Designing a small binder for a DUF4304 domain

How does a small protein grip a surface that mixes oily and polar chemistry? This site, on a DUF4304 domain-containing protein from Cytophagales, sets aromatic rings among charged and polar side chains on its strands, near a loop rich in proline. A binder has to cover the nonpolar parts without stranding polar groups that lose their water.

The target sequence is: MTSTSFETLLYQHLTPLFQRHQFVLLPEKRQYRNLTDAGFQTVMLFPTFYDHETILDVQLGCRNDQVEQIAQQFQTSQAISRPDANTLTAFITQFADYSSARFSIHSEKELLAVCDQIEQFFVSVGFDFLTASCALPAIDRLLNGQPEQLCPYVPNQMHRCYKGLIAASLNHNRHFKDLVDTYRHVFVQQTQNSYEQIRFERLIAFLQHYSAN

The starting binder, a 94-residue miniprotein, is: MEGLSEVLKNIGKEVKKDLEKLEKELEQSVKDLEHALKNPKVPHVVSIPVPGPGGKLKKMYIGLEERDEEEIEELEEILEEAEKVLEEVRRRRR

The predicted pose of the binder on its target:
Amino acid sequence: MTSTSFETLLYQHLTPLFQRHQFVLLPEKRQYRNLTDAGFQTVMLFPTFYDHETILDVQLGCRNDQVEQIAQQFQTSQAISRPDANTLTAFITQFADYSSARFSIHSEKELLAVCDQIEQFFVSVGFDFLTASCALPAIDRLLNGQPEQLCPYVPNQMHRCYKGLIAASLNHNRHFKDLVDTYRHVFVQQTQNSYEQIRFERLIAFLQHYSAN
Amino acid sequence: MEGLSEVLKNIGKEVKKDLEKLEKELEQSVKDLEHALKNPKVPHVVSIPVPGPGGKLKKMYIGLEERDEEEIEELEEILEEAEKVLEEVRRRRR
């Protein structure tokens, strides 16, 4: 099965379900996207073509524009816009009962069966997660619930420190001051670059004035 | 992606047991990173072994969207670190 025929069949089978839930296929990005008032929701498809199999991974994502716009102001010294960046992501393997849902596909028959499993995941879990858990309180909980541990929803832990504090501030998290102390410690473990540390401290100062309101 | 190099350095230092499993997972990480560098314009997934609760190995999956030149350079640095850690694990197993 060629990569082009694989993707054609994949999209043919999945698009009706996602389209019914207001997602639009962006085939050049291997992604379905649903625009929301706060940003967008995404479903990303990651086929990897090996000689004797295709591995398919499936990822959920959402963007909160306010979180990302604040983060961008402080993450670099340059004004760089990243309008397609997700705030958080999760592979379907991170959900209960789906931990083995990294699919190994050898044939069209197996691809169709995998598409059915993907659809079952979204009908039972995935759409609910995107609707309920990508809201600001959920972003705060997912990023900040275990602040000392590696966050699986934002793999770059410096970005997690930024986005976590921003989400906590916007959501009026009562533990914001404790999070600041924790994430200072986490951030120093990720980099020895003093300019990056200064930028992070500028974010903290900004959020402390913002939260006081 | 800077945090990924540090995660890789830490896994190499902190994991003392089950080096066979760690080696296999690092080999997969190197393979994932090499494939992602060959195909920078399409999304890819990289799996990275990480320490879990109780010193158990966990996998972290990282989705990579279309990558610009700066992101490619960062991935090359991460690949170099993964290869160094893999070589160290192999040396410790000999």

Every structure and outcome here comes from a computer model, and none has been checked by experiment. At the start, the binder's two strands lie against target F46, F91, R102, L150 and P155, while its second helix touches target T48 and Y50. Each variant is built on the current lead and compared with it.

What does V7F do in the binder's first helix? The variant is predicted to bind more tightly and becomes the current lead. The valine only grazes target L150, whereas the phenylalanine rests against it. The longer side chain probably bridges a gap and shields nonpolar surface from water.

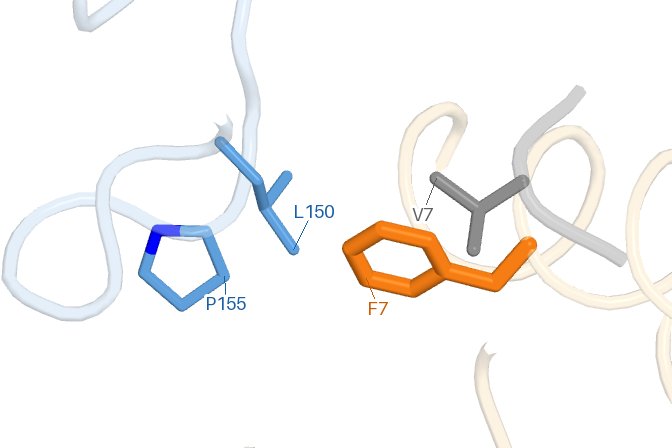
Binder V7F near target L150 and P155, with the old side chain in gray, the new one in orange and the target's residues in blue. The close-ups each come from a single predicted structure, whose polar contacts are dashed; some don't hold up in repeat predictions, and the text doesn't count them.

What happens with F7M, together with V45L in the first strand and E65S in a loop? Predicted binding is far worse, and the edits are dropped. Before, binder F7 meets target L150, V45 sits against target F46, D57 and F91, and E65 brushes target M44. Afterward the model cannot place the binder reliably, so there are no new contacts to read and no single edit to blame.

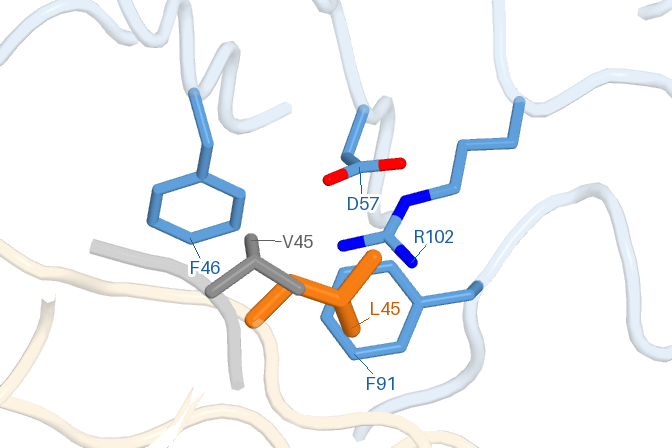
Binder V45L with target F46, D57, F91 and R102.

How does G3F, near the start of the first helix, fare? It is predicted to bind better and is kept. Glycine makes no lasting contact, while the new ring lies against target P155 and N156. Aromatic faces pair well with proline rings, which may explain the gain, and replacing glycine may also steady the helix.

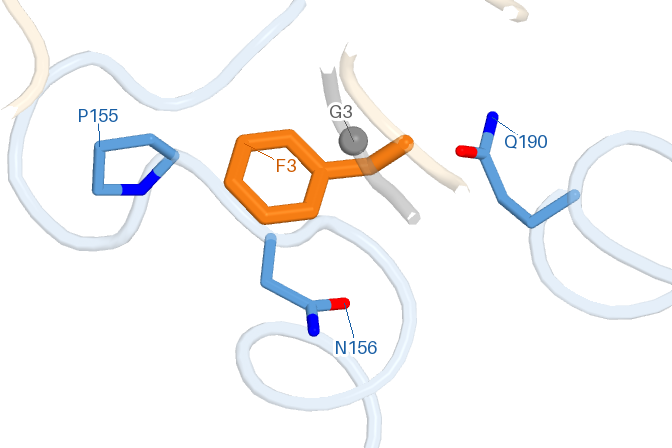
Binder G3F with target P155, N156 and Q190.

What follows from Y61W in the second strand? The model predicts tighter binding, so W61 joins the current lead. Tyrosine already touches target F91, T93 and R102. Tryptophan keeps those neighbors, reaches Q94 and forms a hydrogen bond to T93. A broader ring that carries a polar NH seems well suited to this partly polar patch.

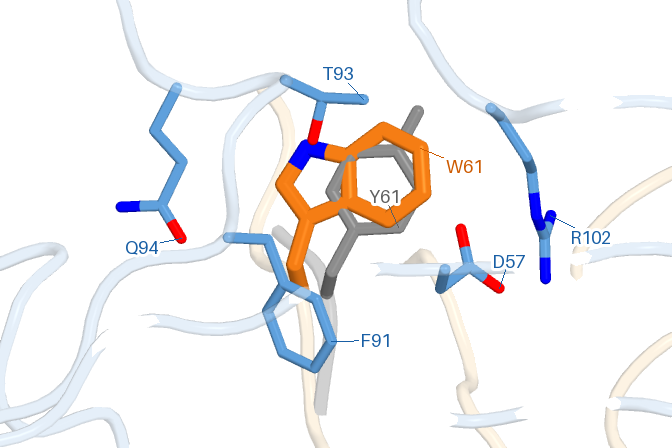
Binder Y61W with target D57, F91, T93, Q94 and R102.

What about Q28E and K31R, both in the second helix? The pair is predicted to bind more tightly, and both edits carry forward. Binder Q28 only skims target R102, but the negatively charged glutamate forms a salt bridge with it. Neither lysine nor arginine at binder position 31 holds a steady contact in this comparison. The salt bridge is the likelier explanation, though the edits are not tested apart.

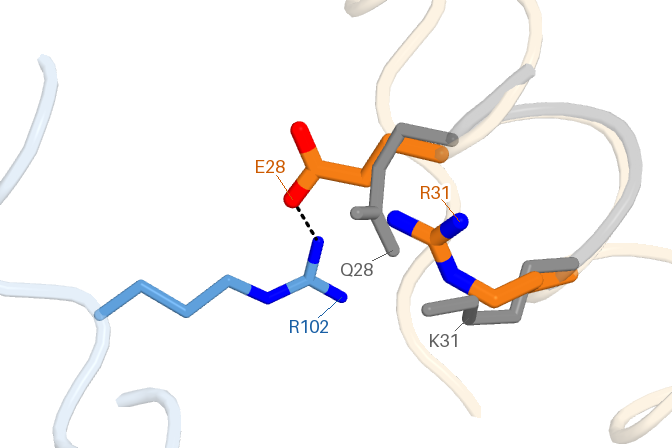
Binder Q28E and K31R, with target R102.

How does the second strand respond to I62M? The variant is predicted to bind more weakly and is set aside. Both side chains touch target P155. Elsewhere, binder M60 gains contact with target L150, while binder E2 loses a hydrogen bond to target T191. That loss may matter, and flexible methionine may support a strand less well than branched isoleucine.

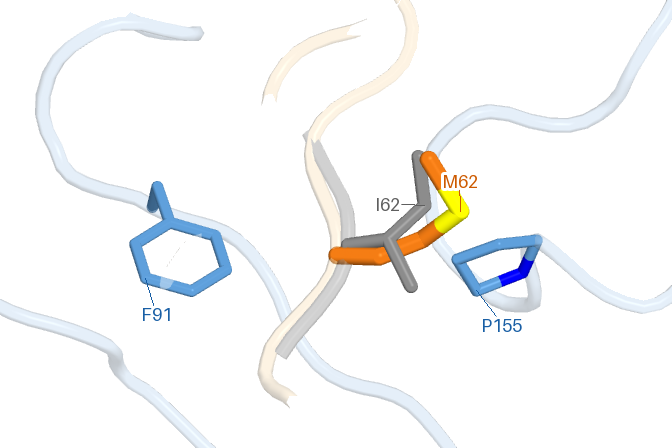
Binder I62M with target F91 and P155.

What does V50I, which adds one carbon in the first strand, change? Predicted binding is worse, so valine stays. Either residue lies against target L150, and the contacts do not explain the difference.

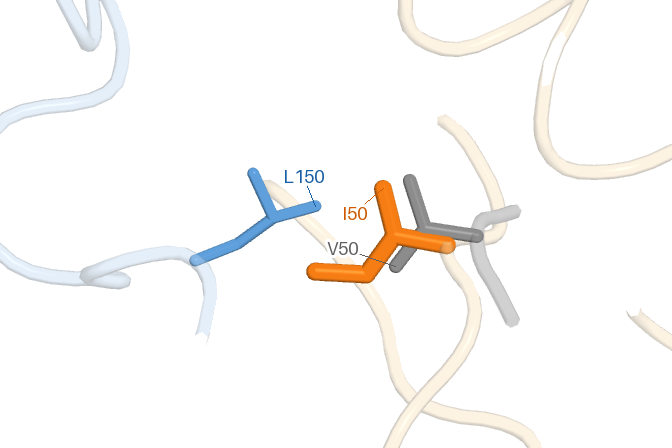
Binder V50I with target L150.

And H44F in the first strand, with G63L in the second? This variant is predicted to bind worse and is not kept. Binder H44 grazes target F46 and T48, and G63 grazes target F46 and F91. After the edits, F44 settles on T48 and L63 on F46, but binder P43 loses its own contact with F46. The added bulk may displace existing packing, though either edit could be responsible.

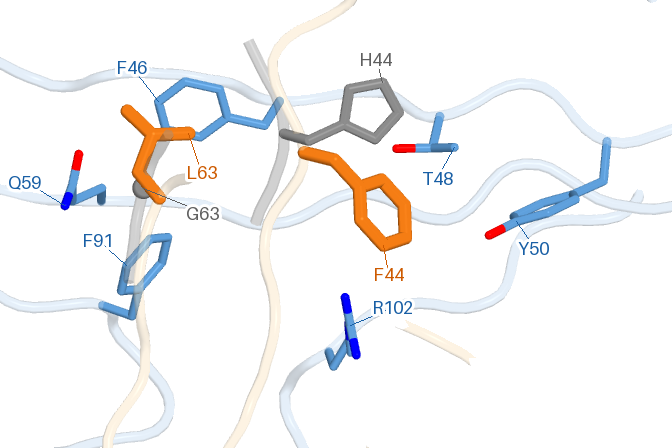
Binder G63L and H44F with target F46, T48, Y50, Q59, F91 and R102.

What if V50I and I62M come together, along with R67N in a loop? The combination is predicted to bind more weakly, and the current lead stands. Binder position 50 loses touch with target L150, position 62 stays on target P155, and position 67 has no stable contact either way. Also gone are the hydrogen bonds from binder E2 to target T191 and from the binder's V45 backbone to target R102, along with binder M60's contact with target P152. The result agrees with the separate tests of V50I and I62M and says little about R67N.

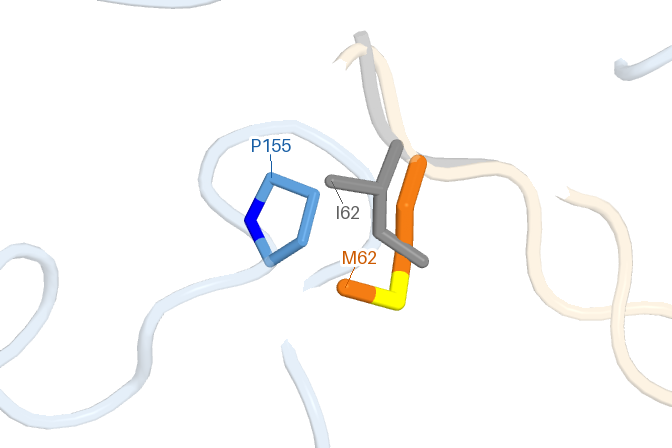
Binder I62M with target P155.

What comes of changing the second strand with K59I, M60F and I62M? Binding is predicted to be much weaker, and the set is discarded. The binder shifts on the target. Its I59 meets target F91 and T93, where lysine had no steady partner. However, F60 only brushes target F91 and P155, whereas M60 lay against P152 and P155, and position 62 leaves P155. Binder F3 moves from target P155 and N156 to L150, and E2 loses its bond to target T191. The new contacts apparently cannot make up for this rearrangement, which cannot be pinned on one edit.

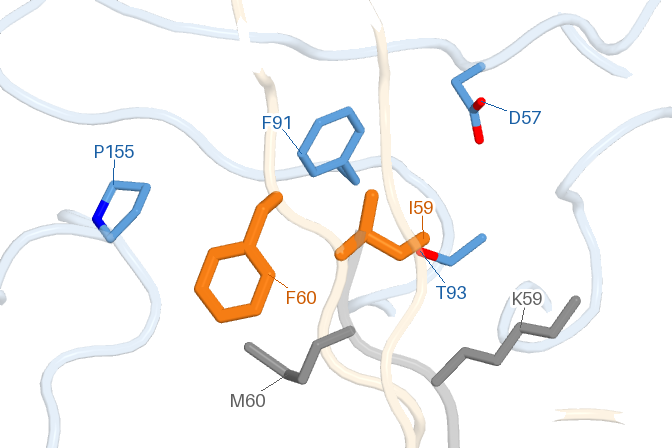
Binder M60F and K59I with target D57, F91, T93 and P155, the old binder being laid onto the new pose.

What does V45P do in the first strand? It is predicted to bind far worse, so V45 remains. Proline still touches target F46, D57 and F91, but the backbone hydrogen bond to target R102 disappears. The binder shifts: its F3 leaves target P155 and N156, F3 and M60 land on target L150, and E2 lets go of target T191. Proline has no backbone NH and fits poorly in strands, so the backbone probably matters here as well as the side chain.

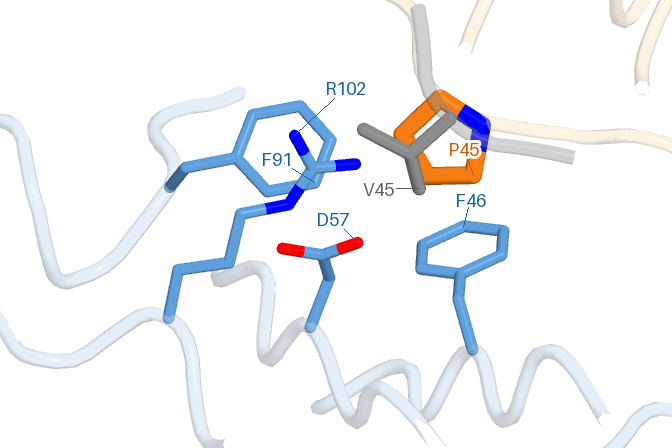
Binder V45P with target F46, D57, F91 and R102.

How about I11V in the first helix? Predicted binding is essentially unchanged, and the current lead keeps isoleucine. Neither residue makes regular contact with the target, which is consistent with a small trim having little effect.

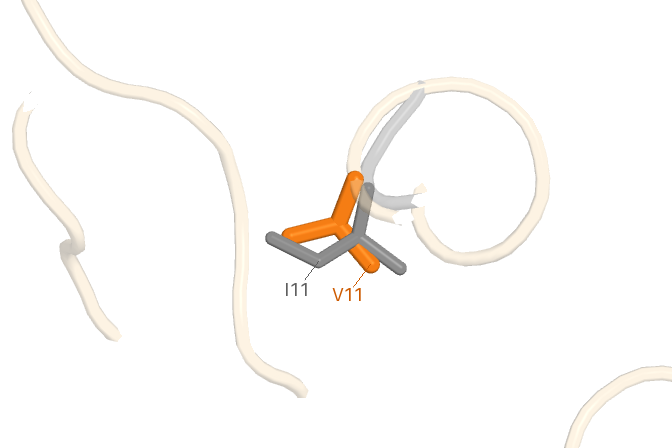
Binder I11V, with no target residue close enough to be drawn.

What results from E2L and F3I in the first helix, plus W61Y? The variant is predicted to bind much more weakly and goes no further. Leucine cannot make binder E2's hydrogen bond to target T191. Binder I3 touches target Q190 in place of P155 and N156. Y61 keeps target F91 and T93 but gives up Q94, R102 and the hydrogen bond to T93, and binder M60 trades target P152 for L150. Several losses probably add up, including the reversal of the earlier Y61W gain.

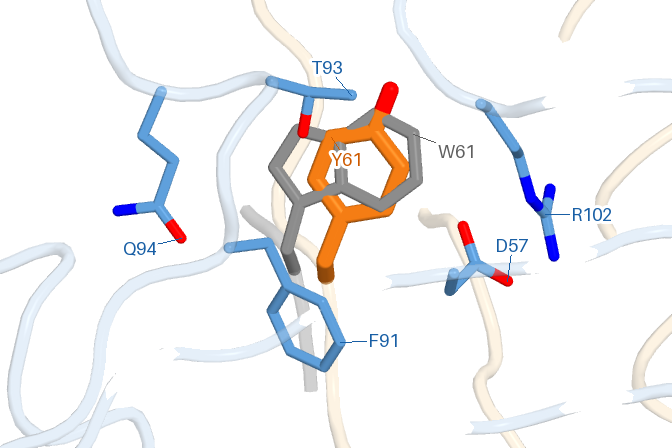
Binder W61Y with target D57, F91, T93, Q94 and R102.

What do P51A in the first strand and M60F and G63A in the second do together? They are predicted to bind better, and all are adopted. Binder F60 lies along target L150, C151 and P152, where methionine touched P152 and P155. Binder A63 rests on target F46, which glycine only grazed, and A51 brushes target L150, where proline had no steady contact. Binder H44 and S47 gain hydrogen bonds to target T48 and R102 respectively, and binder P53 reaches target Q149. The strands seem to seat more closely, but no edit can take sole credit. M60F also appears in the much weaker variant with K59I and I62M, so its effect may depend on its companions.

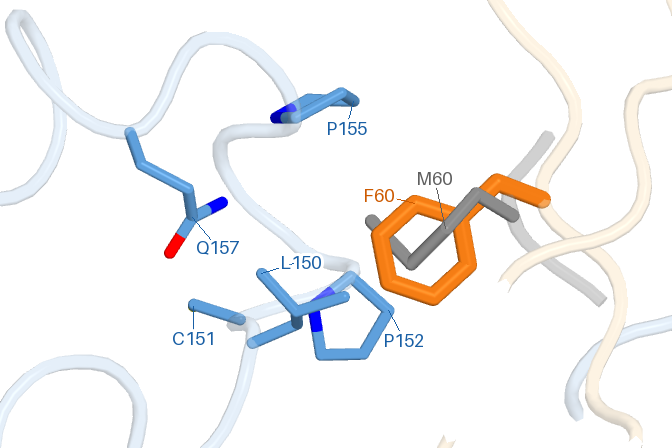
Binder M60F with target L150, C151, P152, P155 and Q157.

What does V50Q do in the first strand? Weaker binding is predicted, and valine is retained. Glutamine still touches target L150, but binder P53 loses target Q149 and binder F60 loses target C151. Since nonpolar isoleucine also fares worse here, size may matter more than polarity.

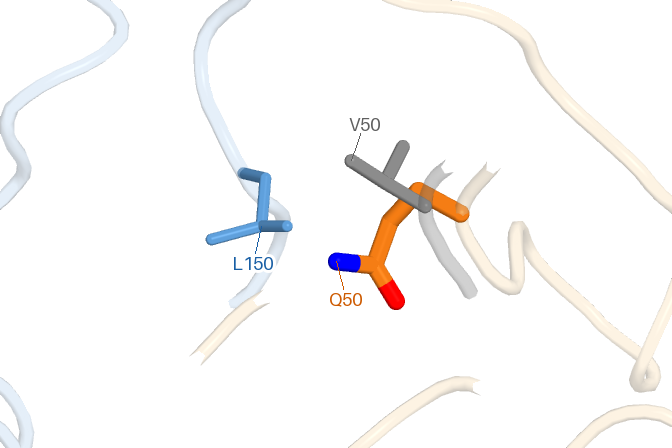
Binder V50Q with target L150.

The best design overall carries G3F, V7F, Q28E, K31R, P51A, M60F, Y61W and G63A. It is predicted to bind far more tightly than the start, and its interface is modelled with confidence. In this model, binder R31 lies on target Y50 and forms a salt bridge with target E53, and binder D32 joins E28 in pairing with target R102. Binder W61 keeps its packing, though its hydrogen bond to target T93 is no longer seen.

The final sequence is: MEFLSEFLKNIGKEVKKDLEKLEKELEESVRDLEHALKNPKVPHVVSIPVAGPGGKLKKFWIALEERDEEEIEELEEILEEAEKVLEEVRRRRR

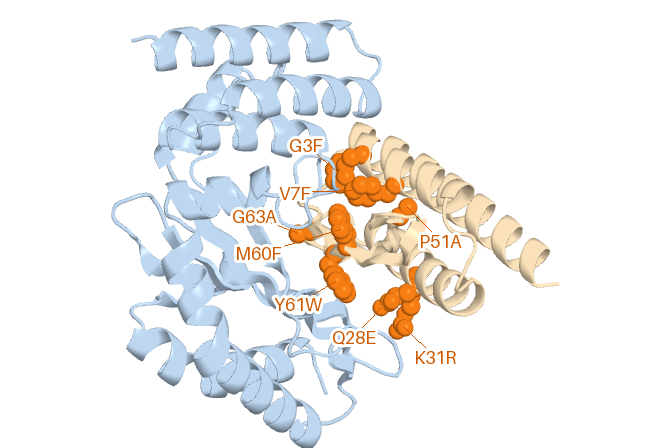
The whole final complex, with the target in pale blue, the binder in pale orange and the side chains that differ from the start as orange spheres.

So what does this target want from a binder? Along the target loop from L150 to N156, the predictions favor aromatic rings at binder positions 3 and 7, valine at 50 and isoleucine at 62, with phenylalanine at 60 when it comes with alanines at 51 and 63. On the target's strands, they favor tryptophan at binder position 61 over F91 and its polar neighbors, and valine at 45 against F46, with its backbone free to bond to R102. Acidic side chains at binder positions 28 and 32 complement that arginine, while binder H44 bonds to target T48 and R31 pairs with target E53. The predictions argue against proline at binder position 45, larger residues at 50, methionine at 62, and adding bulk at 44 and 63 together. They favor new contacts that leave the existing packing and hydrogen bonds in place.